# A minibinder against a bacterial PadR family transcriptional regulator

Target sequence: MIDMPISSRYNTVMDKTKASKEYLQGIPELLILRLLQSREMYGYEIVQSIKLETRGAIEFREGVIYPLLHSLHSKRLLAIRRAKVRGRERVYYRLTKAGLKRLNSKVADWNMVVDAVRGVLHGESAGDAHAAP

Starting binder sequence: MDESVPPDDMTLAELIAYVRLVRRHPERVGASRQIALLAIIAAVPREDFSPEQRREIAEVIRERRGEPEIKAAGLDDFFDELLRRLA

The site on this PadR family regulator has two parts. One is a largely helical surface, where the target's G63, Y66, P67 and H70 lie alongside R61, E62, Y42, G43 and Y44. The other is a highly charged stretch of strand and loop that includes the target's R82, G87, R88, E89, R90 and V91.

The starting binder lays helix 2 across the helical surface through S32, R33, I35, A36, A39 and I40, with support from L75 and F78 of helix 5. Its N-terminal loop spans both parts: P6 and D8 meet the target's tyrosines, while D9, M10 and T11 meet the charged strand.

All structures and binding outcomes described here come from computation, not from measurement. Each mutant is made from the current lead, initially the starting binder, and compared with it.

## D to Y at position 8

The binder's loop residue D8 rests against the target's Y42 and Y66, and hydrogen-bonds to Y66 and the backbone of G43. With tyrosine in its place, computed binding goes down. The binder shifts, and the new ring lies against the target's Y44, E62 and Y66. This packing probably fails to repay the lost hydrogen bonds.

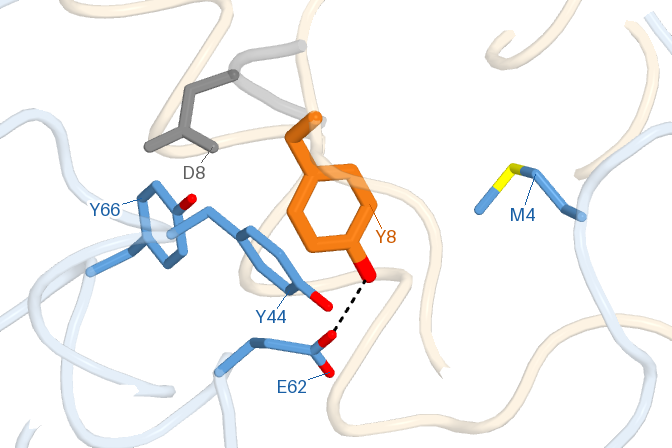
D to Y at position 8, with the old binder overlaid on the new pose, the old side chain gray, the new one orange, and target residues M4, Y44, E62 and Y66 blue. Here and below, any dashes link polar atoms that lie close in one sampled model; a bond that most other predictions lack is treated as absent in the text.

## P to I at position 6

P6, in the same binder loop, sits against the target's Y44. Mutation to isoleucine brings a large predicted loss, and the model finds no reliable placement for the binder. Proline restricts the backbone and stacks well on aromatic rings, so it may both shape the loop and suit the tyrosine.

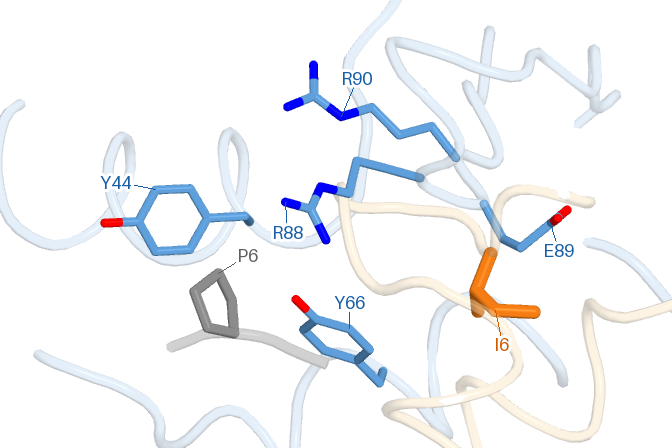
P to I at position 6, overlaid on the lead's pose, with target residues Y44, Y66, R88, E89 and R90.

## E to V at position 14

E14, on binder helix 1, forms a salt bridge with the target's R88. Valine here is predicted to weaken binding sharply, leaving the pose uncertain. It cannot pair with arginine, and its branched side chain is less suited to a helix; either could contribute.

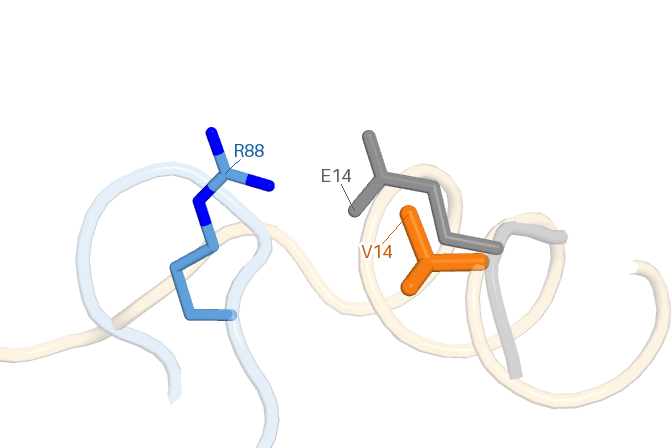
E to V at position 14, overlaid on the lead's pose, with target residue R88.

## S to R at position 32

S32, on binder helix 2, touches the target's R61 and hydrogen-bonds to the backbone of G63. The arginine mutant is far less likely to bind, by the model, and yields no dependable complex. A long cation probably fits poorly where serine approaches the target backbone, particularly beside another arginine.

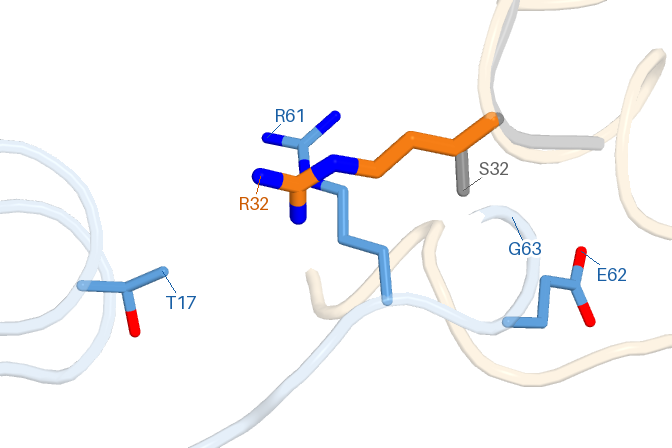
S to R at position 32, overlaid on the lead's pose, with target residues T17, R61, E62 and G63.

## F to W at position 78

The binder's F78 reaches from helix 5 to the target's H70. When it becomes tryptophan, computed binding goes down steeply. No trustworthy pose is available to explain this, but the larger ring system may not fit the space that phenylalanine occupies.

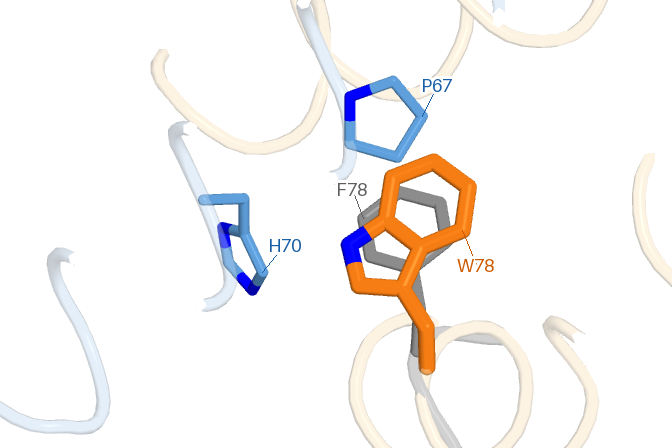
F to W at position 78, overlaid on the lead's pose, with target residues P67 and H70.

## S to E at position 32 and E to R at position 81

This mutant puts glutamate in place of the binder's S32, which contacts the target's R61 and G63, and arginine in place of E81, which grazes the target's H70 from helix 5. The pair is expected to hurt, and the binding arrangement is unresolved. Neither mutation can be blamed alone, although losses with both charges at position 32 suggest that serine's small size matters.

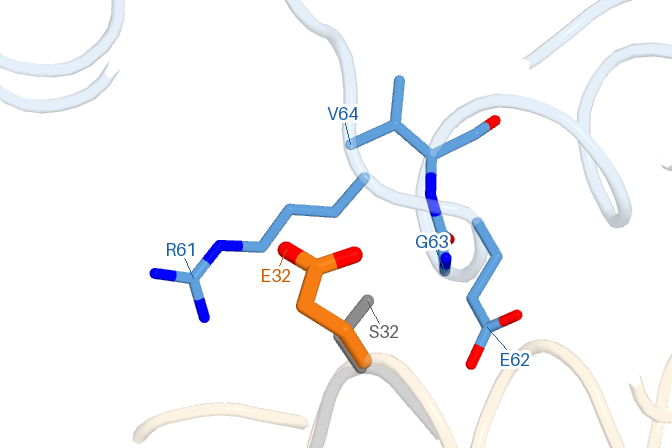
S to E at position 32, overlaid on the lead's pose, with target residues R61, E62, G63 and V64.

## A to G at position 36

A36, on binder helix 2, nestles against the target's E62 and Y66. Glycine gives a predicted loss, with no clear docking position. Removing the methyl group probably costs close packing and makes the helix more flexible.

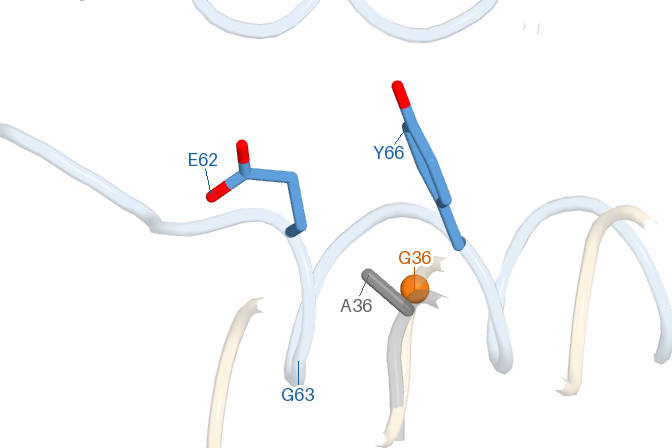
A to G at position 36, with target residues E62, G63 and Y66.

## A to E at position 42

Farther along binder helix 2, A42 only brushes the target's H70. Glutamate here is predicted to weaken binding. It lies against H70 and hydrogen-bonds to it, and the binder's L15 gains contact with the target's E89. However, the binder's T11 and A39 part from the target's R88 and P67, respectively, and its A43 backbone loses a hydrogen bond to the target's R82. The local gain seems to be outweighed by disturbance elsewhere.

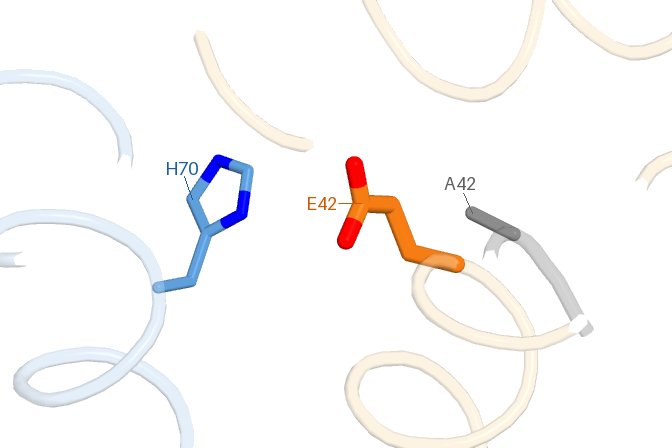
A to E at position 42, with target residue H70.

## V to K at position 5 and I to V at position 40

The binder's loop residue V5, which has no consistent target contact, becomes lysine, while I40, which leans on the target's Y66 from helix 2, becomes valine. Computed binding goes up, and the double mutant becomes the current lead.

The pose changes, putting K5 near the like charge of the target's R88 and leaving V40 in faint contact with the target's Y66 and E89. The binder's L15 now meets E89, and its S32 adds a hydrogen bond to the target's E62 backbone, while its T11 and A39 lose the target's R88 and P67, respectively. The smaller valine may let the binder settle differently, but the two mutations' contributions cannot be separated.

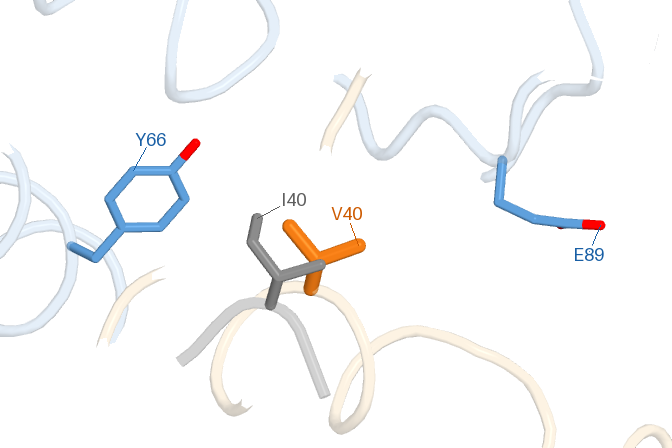
I to V at position 40, with target residues Y66 and E89.

## I to T at position 35

I35, on binder helix 2, covers the target's G63 and P67. Threonine leaves computed binding about the same and is not carried forward. It keeps both contacts, while the binder's F78 reaches P67 and its D48 moves away from the target's E89. A smaller, more polar branched residue is apparently tolerated here.

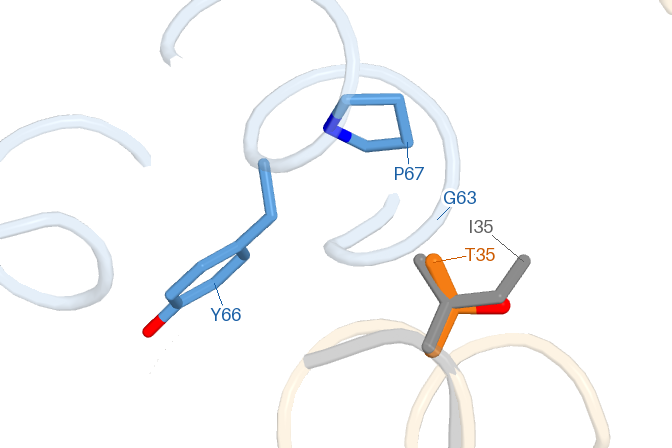
I to T at position 35, with target residues G63, Y66 and P67.

## D to Y at position 8 and D to E at position 9

In the current lead's loop, D8 engages the target's Y42, G43 and Y66 and bonds through its backbone to R90, with which the binder's D9 forms a salt bridge. Changing them to tyrosine and glutamate produces a large predicted loss, with no credible pose. Tyrosine was already unfavorable alone in the starting binder, and lengthening the neighboring acid may strain the loop further.

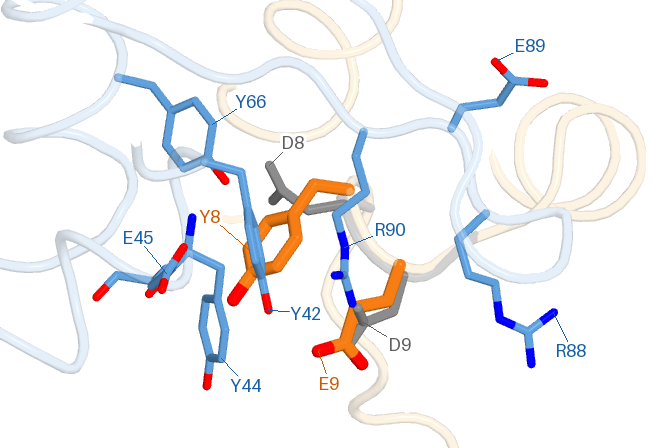
D to Y at position 8 and D to E at position 9, overlaid on the lead's pose, with target residues including Y42, Y44, Y66 and R90.

## R to Q at position 85

R85, on binder helix 5, makes no lasting contact with the target. The glutamine mutant is more likely to bind, by the model, and becomes the current lead. Q85 has no regular target partner either, so the contacts do not explain the gain.

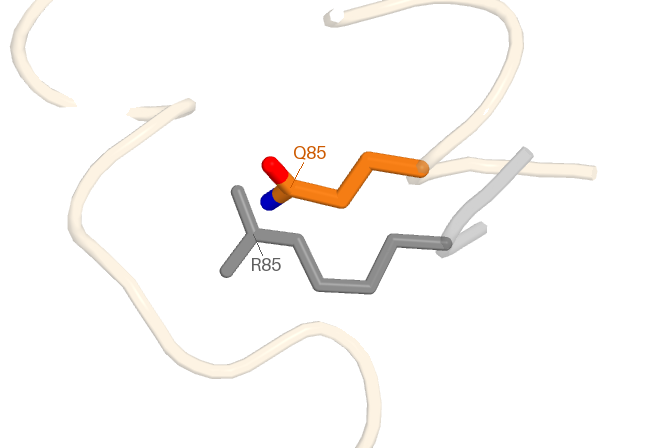
R to Q at position 85, with no target residue near enough to draw.

## D to N at position 8

The binder's D8 retains its contacts with the target's Y42, G43, Y66 and R90, and now also hydrogen-bonds to the backbone of Y44. Asparagine is expected to hurt greatly, and the model cannot place this mutant with confidence. Because the two residues are nearly the same size, the likely requirement is the carboxylate, whose oxygens can both accept hydrogen bonds from backbone amides and a tyrosine hydroxyl.

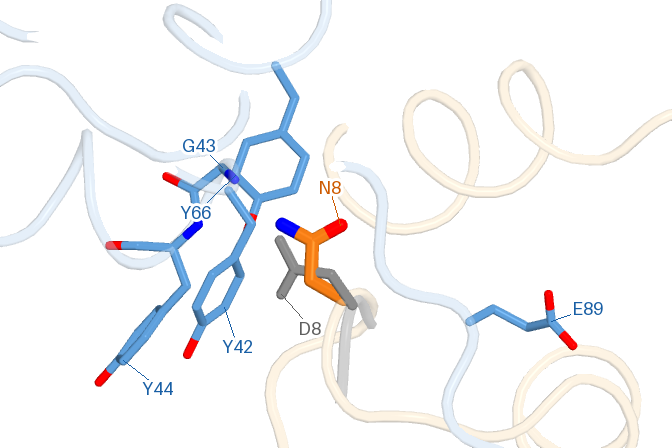
D to N at position 8, overlaid on the lead's pose, with target residues Y42, G43, Y44, Y66 and E89.

## D to Q at position 9

The binder's loop residue D9 pairs with the charge of the target's R90. Glutamine is predicted to weaken binding markedly. Its backbone hydrogen-bonds to the target's R88, but the salt bridge is gone. The binder's D8 and T11 also lose the target's Y42 and G87, respectively, and its M10 loses a backbone pairing with the target's E89. The salt bridge appears to hold the surrounding loop in register.

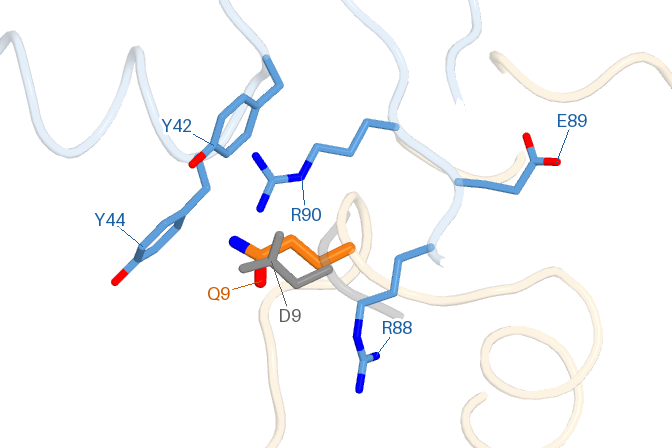
D to Q at position 9, with target residues Y42, Y44, R88, E89 and R90.

## A to K at position 36

Lysine replaces A36, the helix 2 residue tucked against the target's E62 and Y66. Computed binding goes far down, and no well-defined complex emerges. Although lysine could in principle pair with E62, it probably lacks room. Together with the glycine result, this suggests a space suited to a methyl group.

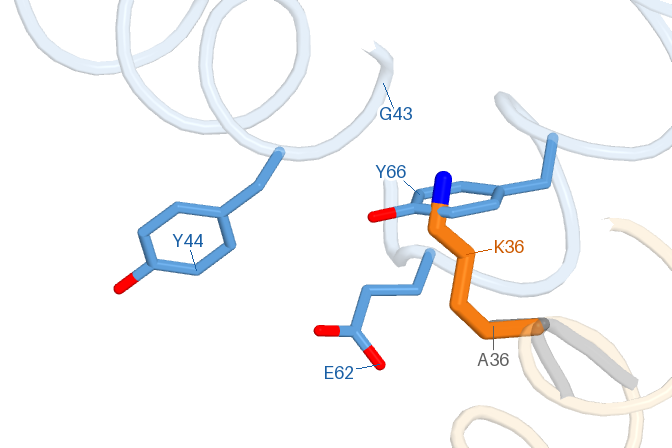
A to K at position 36, overlaid on the lead's pose, with target residues G43, Y44, E62 and Y66.

## A to V at position 39

A39, one turn along binder helix 2, touches the target's Y66. Valine gives a predicted gain, and this mutant becomes the current lead. V39 still contacts Y66, while the binder's D8 gives up its hydrogen bond to the target's Y44 backbone. No new partner appears, but the added nonpolar bulk may fill the space beside the ring more completely.

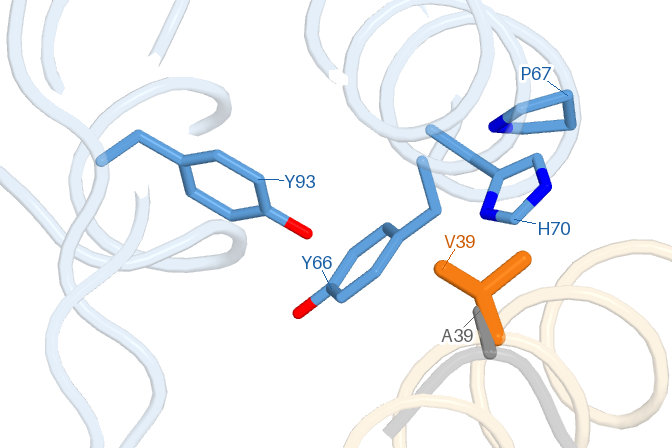
A to V at position 39, with target residues Y66, P67, H70 and Y93.

## E to A at position 63 and L to F at position 82

The binder's E63, on helix 3, and L82, on helix 5, have no persistent target contacts. With alanine and phenylalanine in their places, the binder is less likely to bind, by the model. Neither new residue engages the target, so the cause is unclear, though it may lie in the binder's own fold.

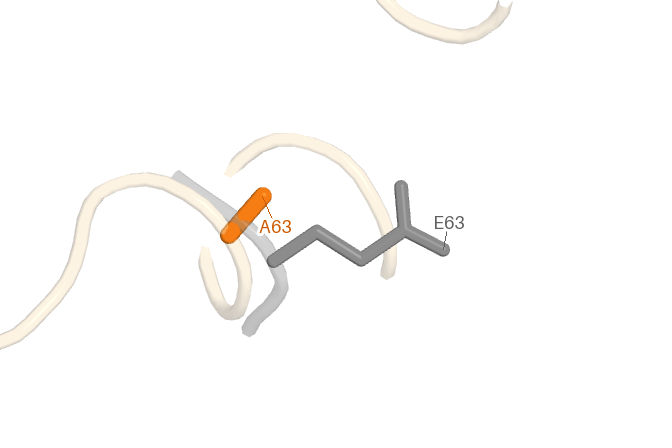
E to A at position 63, with no target residue near enough to draw.

## L to F at position 38 and L to F at position 82

Phenylalanine replaces the binder's L38, on helix 2, and L82, on helix 5, neither of which regularly touches the target. Computed binding is essentially unchanged, and the current lead stays. Both rings remain out of the interface. F82 is thus tolerated in this pairing, which hints, without proof, that alanine at position 63 contributed to the preceding loss.

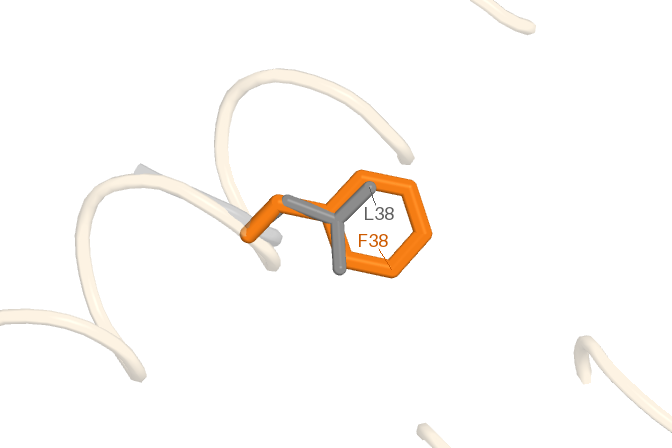
L to F at position 38, with no target residue near enough to draw.

## E to I at position 69

E69, on binder helix 4, has no stable partner on the target. Mutation to isoleucine is expected to hurt, and is not kept. I69 reaches the target's M1, and the binder's D48 moves away from the like charge of the target's E89. These changes do not account for the loss, although contact with a potentially mobile chain end probably offers little.

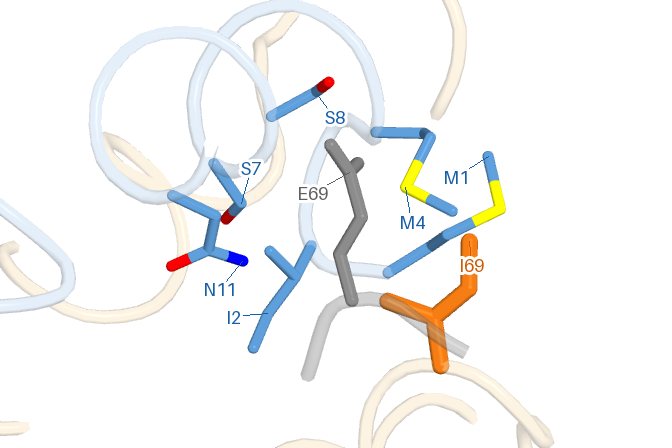
E to I at position 69, with target residues M1, I2, M4, S7, S8 and N11.

## The final design

The best design overall is: MDESKPPDDMTLAELIAYVRLVRRHPERVGASRQIALLVVIAAVPREDFSPEQRREIAEVIRERRGEPEIKAAGLDDFFDELLRQLA

It carries V to K at position 5, I to V at position 40, R to Q at position 85 and A to V at position 39. Together they give a large predicted gain over the starting binder, with a confidently modelled interface in which both V39 and V40 rest on the target's Y66.

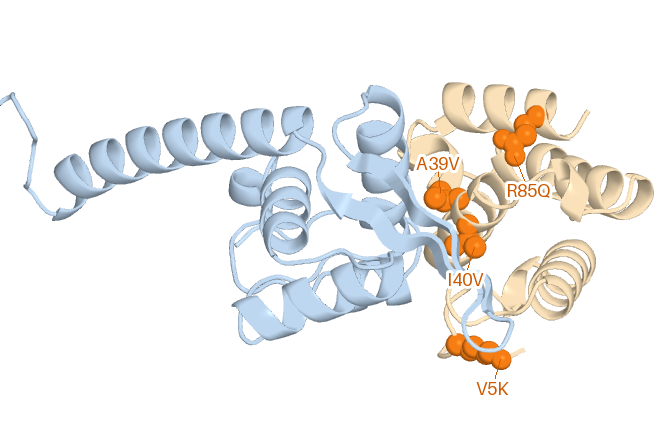
The whole final complex, with the target pale blue, the binder pale orange, and side chains that differ from the start as orange spheres.

## What this target wants from a binder

The predictions favor a precisely shaped acidic loop. In the binder, this means proline at position 6 against the target's Y44, aspartate at 8 to accept hydrogen bonds from the target's G43 backbone and Y66, and aspartate at 9 to pair with the target's R90. Glutamate at binder position 14, which starts out paired with the target's R88, is preferred to valine.

Along helix 2, they favor closely fitted side chains: serine at 32 against the backbone of the target's E62 and G63, and alanine at 36 and valine at 39 around the target's Y66. Valine at 40 is supported only in combination with lysine at 5, while position 35 accepts isoleucine or threonine. On helix 5, phenylalanine at 78 suits the target's H70.

The predictions argue against neutral replacements for the loop aspartates, long charged residues at binder positions 32 and 36, glycine at 36 and tryptophan at 78. New contacts at the edge of the site, as from binder positions 42 and 69, come with lower computed binding, so the modelled priority is to preserve the acidic loop and the close fit around the target's Y66.